Engineer: The target is a DUF503 domain-containing protein from a Poribacteria bacterium: MVVGICTLYLVLPSGSSLKEKRQVVNSIRDRIKSRYNVSIAEVDNHNSIRQITIGIACVSNSLGHARKIMSNIIEFVGQNYIYETFDYEVEII

The starting nanobody, numbered sequentially like the target, is: QVQLQESGGGLVQPGGSLRLSCAASGSPSSNGQMGWYRQPPGKQREWVATIVLGVPPKYADSVKGRFAISRDNAKNTVYLQMNDLKPEDTAVYYCNANKRRDPSWGQGTQVTVSS

This is the structural model for those sequences.
Amino acid sequence: MVVGICTLYLVLPSGSSLKEKRQVVNSIRDRIKSRYNVSIAEVDNHNSIRQITIGIACVSNSLGHARKIMSNIIEFVGQNYIYETFDYEVEII
Amino acid sequence: QVQLQESGGGLVQPGGSLRLSCAASGSPSSNGQMGWYRQPPGKQREWVATIVLGVPPKYADSVKGRFAISRDNAKNTVYLQMNDLKPEDTAVYYCNANKRRDPSWGQGTQVTVSS
Repeated sequence: MVVGICTLYLVLPSGSSLKEKRQVVNSIRDRIKSRYNVSIAEVDNHNSIRQITIGIACVSNSLGHARKIMSNIIEFVGQNYIYETFDYEVEII
Repeated sequence: QVQLQESGGGLVQPGGSLRLSCAASGSPSSNGQMGWYRQPPGKQREWVATIVLGVPPKYADSVKGRFAISRDNAKNTVYLQMNDLKPEDTAVYYCNANKRRDPSWGQGTQVTVSS
């Protein structure tokens, strides 16, 4: 059994509001949950206007399957959202 | 801390090409966003291109089809291939790298496009 873990780090463009940030976080969470069998939540920076930290986890019996899920999520978020900066960390335990 | 060094700038005629390089040292994120910005004379710094590992590159409209960003992760180096250069591309070009949310900037390399 493996557990895939992905942490996404985004900074929204300057001039964003907290309401706009919440809309982005909700959109990411809802669209990822609808496409992938994962647990997903904002795990830090809840009161930051611009900073978003999202944690994602999956359970699998395959390293390759866990990596593919995380790669698909990273590409999806990277392509479909506007941000000033983007980074991520992936770990499989 | 991440340290960035740009190179490859110079003087070129309109229609020419240049390839910029940006080498990252220290503890760069292998996944984090890297990019190119430029500051034209007397203007504010503007975004040019961005690359994130596993995500297709993004470009400013003014450079689409002429510039190409690429990354060599083994060398921790990002490149900007600039083709069909125009006088409006004259600027100091800056490399940027992000580790989580911590940006690092290079010192810049001058690109001058003139007859």

Analyst: All structures and outcomes here are computed predictions, and none is measured.

Engineer: Would the variant with G32N in CDR1 and L53N in CDR2 be a stronger or weaker binder?

Analyst: Stronger, the prediction suggests, so it becomes the current lead. Gly32 offers only a backbone hydrogen bond to target Asp87. Asn32's amide lets it bond to Asp87 and the Tyr88 backbone while resting against Tyr88. Position 53 keeps its backbone bond to Tyr88. The binder's Ser29 and Asn31 lose their contacts, but its Arg100 gains a salt bridge to target Asp87 and a backbone bond to Thr85.

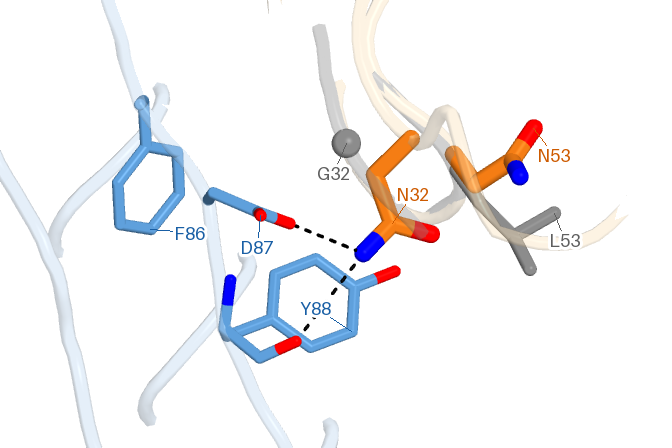
G32N and L53N beside target Phe86, Asp87 and Tyr88, with old side chains gray, new ones orange and target residues blue. Only one of the repeated predictions is pictured each time, with dashes for its possible hydrogen bonds; the text counts only contacts that most of the models share.

Engineer: Could N53S with P56G, both in CDR2, weaken the interaction?

Analyst: Yes, it is predicted to. Ser53 retains the backbone bond to target Tyr88, but Gly56 only grazes Gln79, where proline lies against both Glu75 and Gln79. Losing the ring's surface and rigidity may outweigh a new backbone bond from binder Val55 to Gln79.

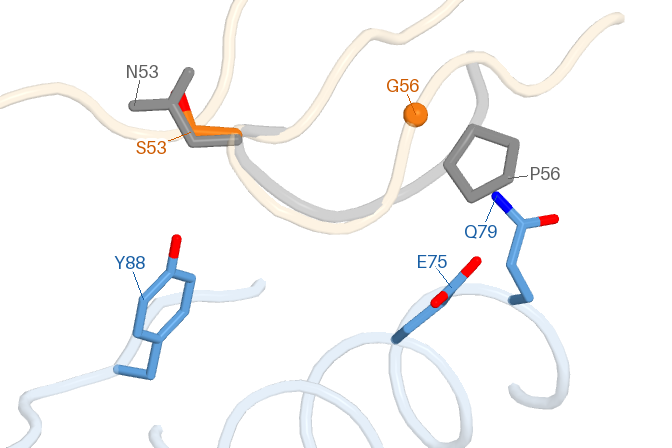
N53S and P56G with target Glu75, Gln79 and Tyr88.

Engineer: Is binding preserved, improved or reduced following K58L in CDR2 and R101V in CDR3?

Analyst: Sharply reduced in the prediction, with no reliable placement of the binder. In the lead, Lys58 hydrogen-bonds to the backbone of target Gly78 and Tyr81, and Arg101 to Gln51. Neither hydrocarbon replacement can donate such bonds, though either could be responsible.

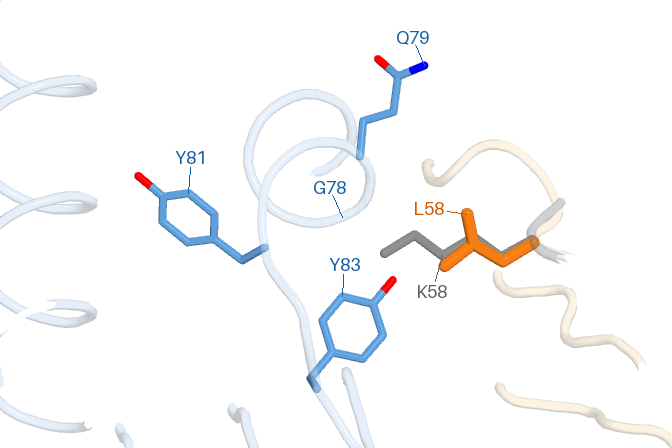
K58L overlaid on the lead's pose, near target Gly78, Gln79, Tyr81 and Tyr83.

Engineer: Does N32Y with R101N improve or worsen binding?

Analyst: It worsens predicted binding greatly. Tyr32 merely brushes target Phe86 and Asp87, giving up asparagine's hydrogen bonds, perhaps because the ring is too bulky. Asn101 touches target Val11 instead of bonding to Gln51, and binder Arg100 loses its salt bridge to Asp87.

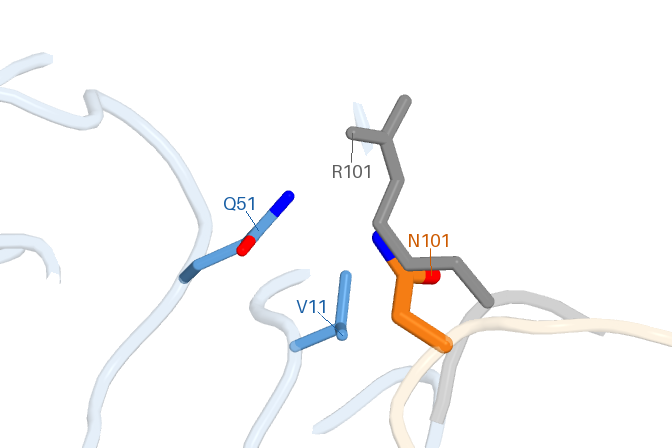
R101N with target Val11 and Gln51.

Engineer: Do N32K and K58Y make a better or a worse binder?

Analyst: A much worse one is predicted, and its position on the target is uncertain. Lysine might seem suited to target Asp87, but it is longer than Asn32 and cannot accept a hydrogen bond. Tyr58 also lacks the flexible amine that reaches the target's Gly78 and Tyr81 backbone.

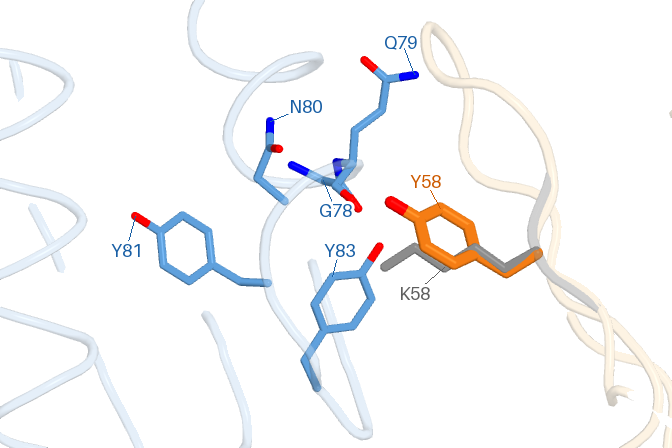
K58Y overlaid on the lead's pose, near target Gly78, Gln79, Asn80, Tyr81 and Tyr83.

Engineer: Would N32V with V52W, in CDR2, be a stronger or weaker candidate?

Analyst: Far weaker, by prediction, and no trustworthy complex emerges. Valine cannot reproduce Asn32's side-chain hydrogen bonding. Binder Val52 sits lightly against target Tyr83, Phe86 and Tyr88, but that need not mean there is room for tryptophan.

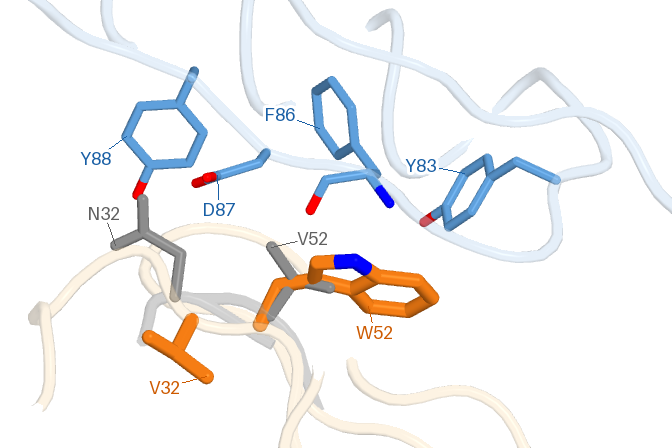
V52W and N32V overlaid on the lead's pose, near target Tyr83, Phe86, Asp87 and Tyr88.

Engineer: Could K99W with R100K, in CDR3, weaken the interaction?

Analyst: Yes, weaker binding is expected. Position 99 is marginal to the interface with either residue. Arg100 lies against target Tyr9 and forms salt bridges with Asp87 and Glu89. Lys100 keeps the Glu89 bridge and bonds to Asp87 through its backbone, but loses the Tyr9 contact. Arginine's broad, flat tip may serve these neighbours better.

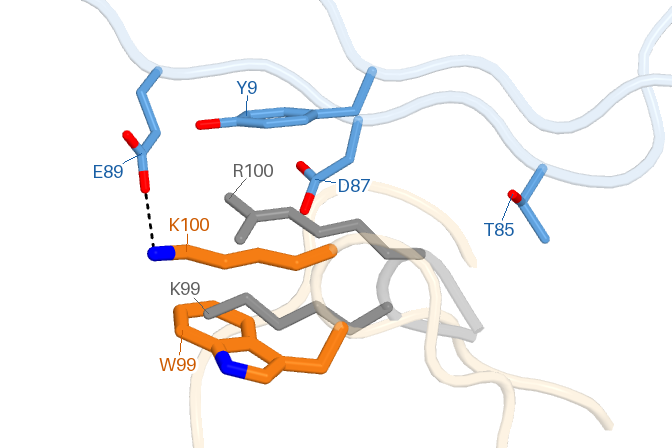
R100K and K99W with target Tyr9, Thr85, Asp87 and Glu89.

Engineer: Is binding preserved, improved or reduced with N32S and, in CDR2, G54K?

Analyst: Greatly reduced, the model suggests. Ser32 is polar but perhaps too short, making only faint contact with target Asp87. Lys54 settles against target Glu75, which glycine just skims, and the binder's framework picks up Glu84. However, binder Asn53 loses its bond to Tyr88, and Val55 leaves Ile74.

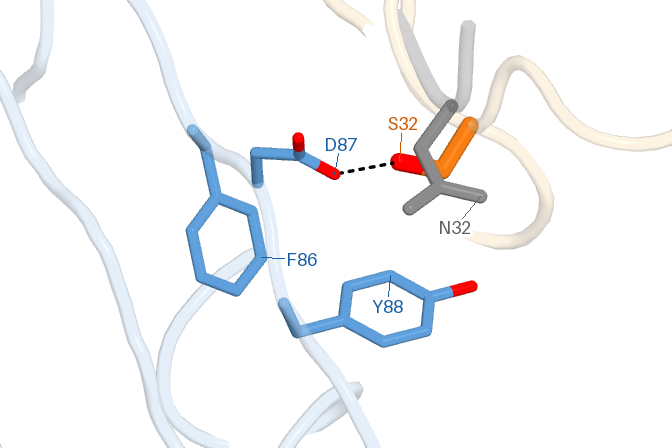
N32S with target Phe86, Asp87 and Tyr88.

Engineer: Does K58W with R100Y improve or worsen binding?

Analyst: It worsens it severely in the prediction, leaving no dependable binding geometry. Both substitutions trade a flexible positive side chain for a ring. That probably sacrifices Lys58's bonds to the target backbone, and it rules out Arg100's salt bridges to target Asp87 and Glu89.

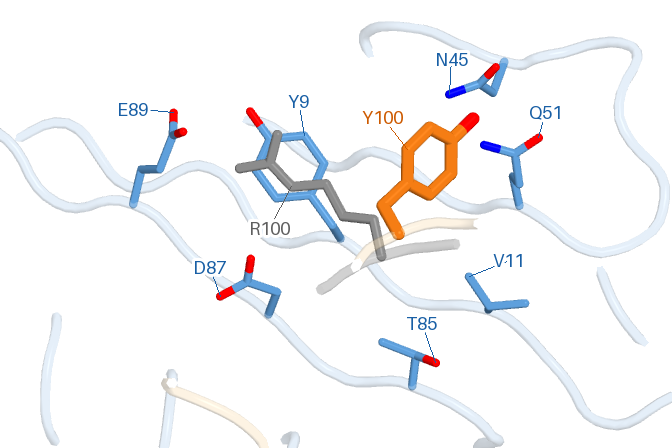
R100Y overlaid on the lead's pose, near target Tyr9, Val11, Asn45, Gln51, Thr85, Asp87 and Glu89.

Engineer: Do Q33S, in CDR1, and K58L give a better or a worse binder?

Analyst: A far worse one is expected, with the docking unresolved. Gln33 bonds to the backbone of target Glu84 and Phe86, a span serine may not cover. Leu58 again removes the lysine amine, and its recurrence casts suspicion on it without isolating it.

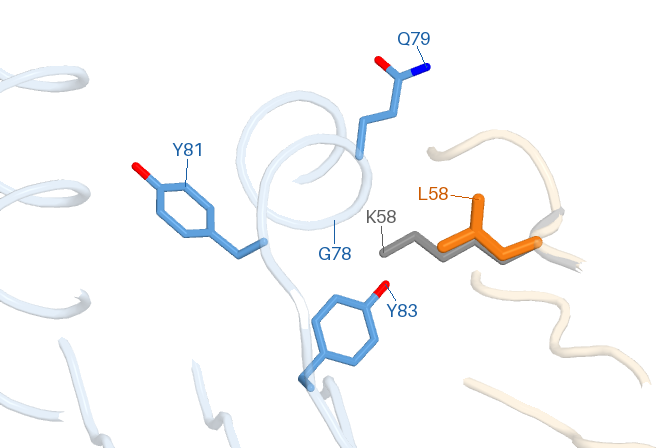
K58L overlaid on the lead's pose, beside target Gly78, Gln79, Tyr81 and Tyr83.

Engineer: Would G54D with R100H be stronger or weaker?

Analyst: Much weaker, as modelled. The binder shifts, and neither new residue holds a lasting contact. Asp54 brings negative charge to a position near target Glu75, while the shorter, mostly neutral histidine is unlikely to replace Arg100's salt bridges. Binder Gln33 and Asn53 also lose their bonds to the target strand.

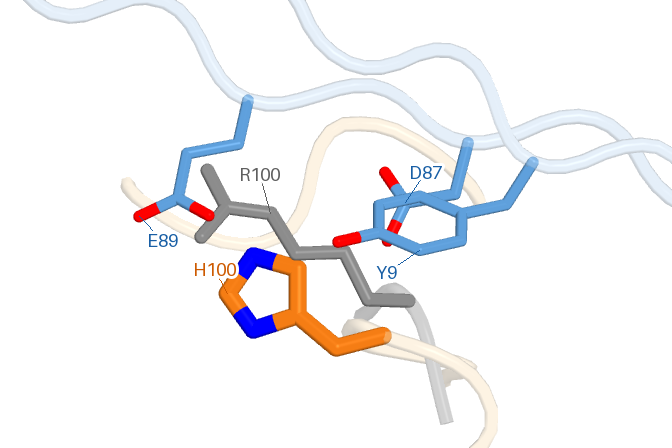
R100H with target Tyr9, Asp87 and Glu89, the lead overlaid on the variant's pose.

Engineer: Could N32D with V55S, in CDR2, weaken the interaction?

Analyst: Yes, drastically, and the predicted binder takes a different pose. Asp32 makes no stable contact. It has asparagine's shape but cannot donate a side-chain hydrogen bond, and may be repelled by target Asp87. Ser55 gives up valine's nonpolar fit against the target helix at Ile74 and Gly78, and only grazes Asn80.

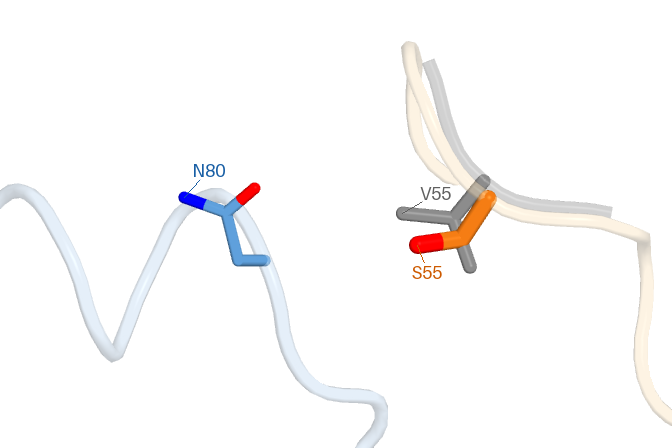
V55S with target Asn80, the lead overlaid on the variant's pose.

Engineer: Is binding preserved, improved or reduced following N32G and N53H?

Analyst: Reduced, according to the prediction. His53 keeps the backbone bond to target Tyr88, while Gly32 has only a backbone bond to Asp87. The starting arrangement returns, with binder Ser29 and Asn31 re-engaging and Arg100 losing its Asp87 salt bridge. That suggests position 32 governs this rearrangement.

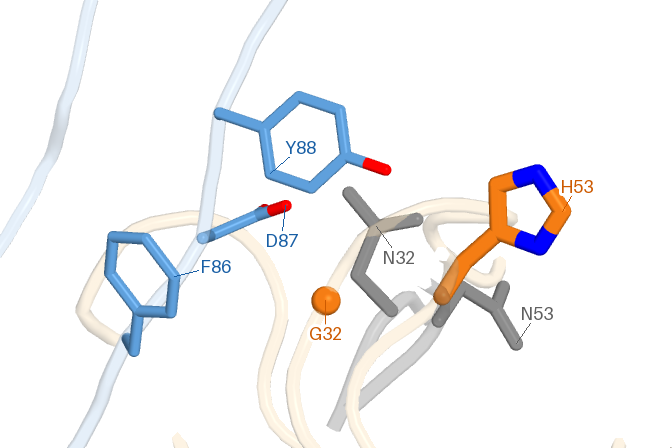
N32G and N53H with target Phe86, Asp87 and Tyr88.

Engineer: Does V52T with K99N improve or worsen binding?

Analyst: It worsens predicted binding substantially. Thr52 still brushes target Phe86 and Tyr88, while Asn99 loses lysine's faint contact with Thr85 and Asp87. Binder Gln33, Arg100 and Arg101 lose some hydrogen bonds too, although Arg100 gains one to target Tyr9. The small changes at the substituted positions don't explain so large a drop.

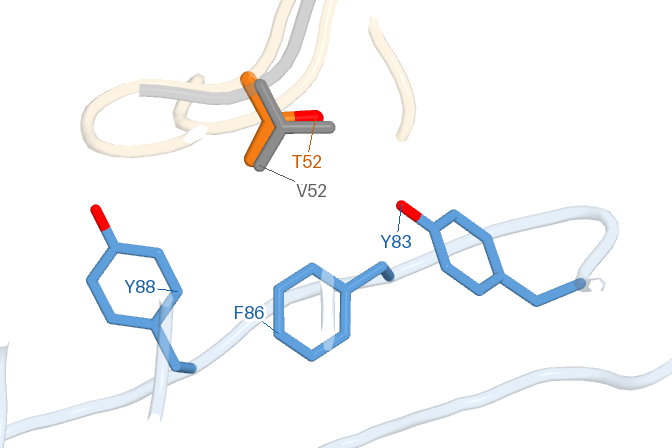
V52T with target Tyr83, Phe86 and Tyr88.

Engineer: Do N98V and P103Q, both in CDR3, make a better or a worse binder?

Analyst: A better one is predicted, and it becomes the current lead. Val98 gives up asparagine's hydrogen bond to target Thr85 but stays against it. Gln103 reaches Thr85 and bonds to Glu84, where proline has no lasting contact. Closer cover of Thr85 may help, though neither substitution can be credited alone. Binder Asn32 adds a bond to target Tyr88, while Arg100 exchanges its Asp87 salt bridge for a backbone bond.

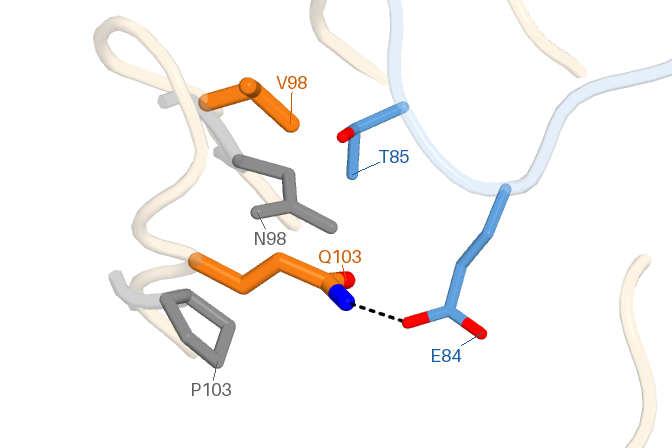
N98V and P103Q with target Glu84 and Thr85.

Engineer: Would V98T with R100K be stronger or weaker than this lead?

Analyst: Weaker, the prediction indicates. Lys100 reproduces arginine's contacts with target Tyr9, Asp87 and Glu89. Thr98, with a hydroxyl replacing a valine methyl, only skims Thr85, and binder Gln103 loses its bond to Glu84. Looser contact there is a plausible cause, but lysine may contribute.

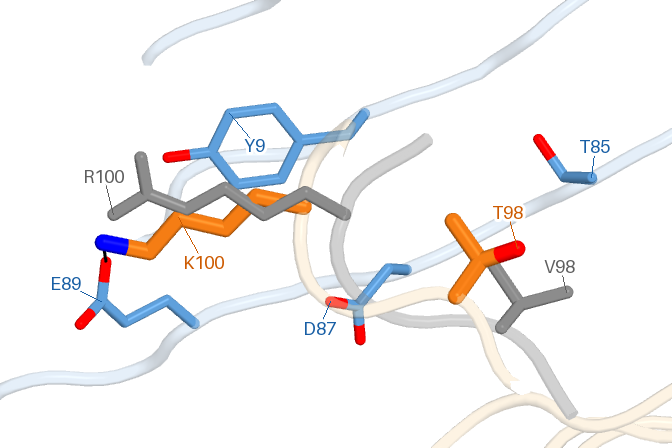
R100K and V98T with target Tyr9, Thr85, Asp87 and Glu89.

Engineer: Could N32Y with P56N weaken the interaction?

Analyst: Yes, a large loss is predicted, with a shifted pose. Tyr32 keeps none of asparagine's hold on target Asp87 and Tyr88. Asn56 makes a backbone bond to Gln79 in place of proline's surface contact. The binder's framework touches the target, but its Asn53, Val55 and Val98 lose their contacts with Tyr88, Ile74 and Thr85, respectively.

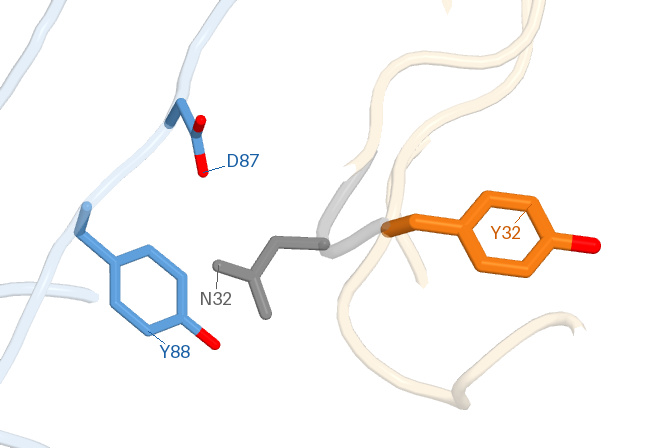
N32Y with target Asp87 and Tyr88.

Engineer: Is binding preserved, improved or reduced following Q33N and R101L?

Analyst: Improved, as modelled, so this becomes the current lead. The shorter Asn33 keeps the bond to the target's Phe86 backbone but drops the one to Glu84. Leu101 surrenders arginine's hydrogen bonds to target Asn45, Ile52 and Thr53, keeps contact with Val11 and Gln51, and adds Tyr9. Leucine may suit this partly nonpolar patch, although the substitutions' effects are not separated.

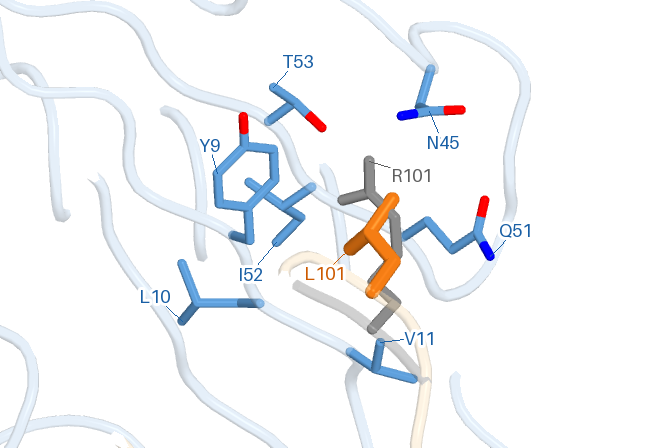
R101L with target Tyr9, Leu10, Val11, Asn45, Gln51, Ile52 and Thr53.

Engineer: Which design comes out best overall?

Analyst: The one carrying G32N, Q33N, L53N, N98V, R101L and P103Q. It is predicted to bind far better than the start, with a confidently modelled interface: QVQLQESGGGLVQPGGSLRLSCAASGSPSSNNNMGWYRQPPGKQREWVATIVNGVPPKYADSVKGRFAISRDNAKNTVYLQMNDLKPEDTAVYYCNAVKRLDQSWGQGTQVTVSS

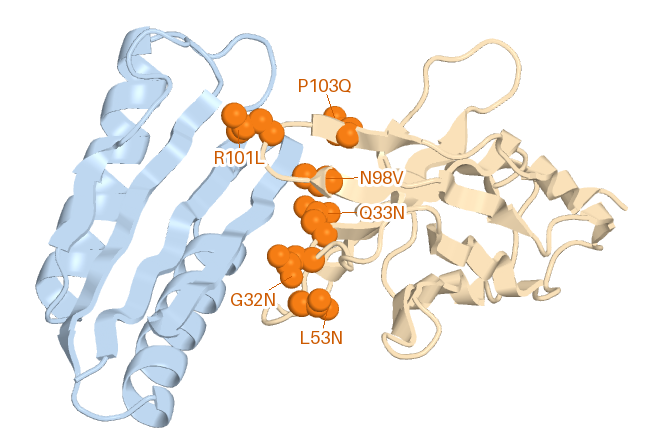
The final complex, with the target pale blue, the binder pale orange and side chains that differ from the start as orange spheres.

Engineer: What does this target want from a binder?

Analyst: The predictions favor hydrogen bonding along the target strand from Phe86 to Tyr88, with nonpolar contact on either side. Binder position 32 prefers asparagine, which engages Asp87 and Tyr88. An amide at 33 bonds to the Phe86 backbone, and position 53 bonds through its own backbone, which several side chains allow.

In CDR3, they favor Arg100 against target Tyr9 and Glu89, Val98 and Gln103 over Thr85, and Leu101 on Tyr9, Val11 and Gln51. In CDR2, they favor Val52 beside target Phe86, Val55 and Pro56 against the helix, and Lys58 bonding to the Gly78 backbone and Tyr83.

They disfavor replacing Asn32, Lys58 or Arg100, especially with aromatic rings, along with added negative charge near target Glu75 or Asp87 and polar replacements for the interface valines. Because substitutions come in pairs, each of these preferences is an inference.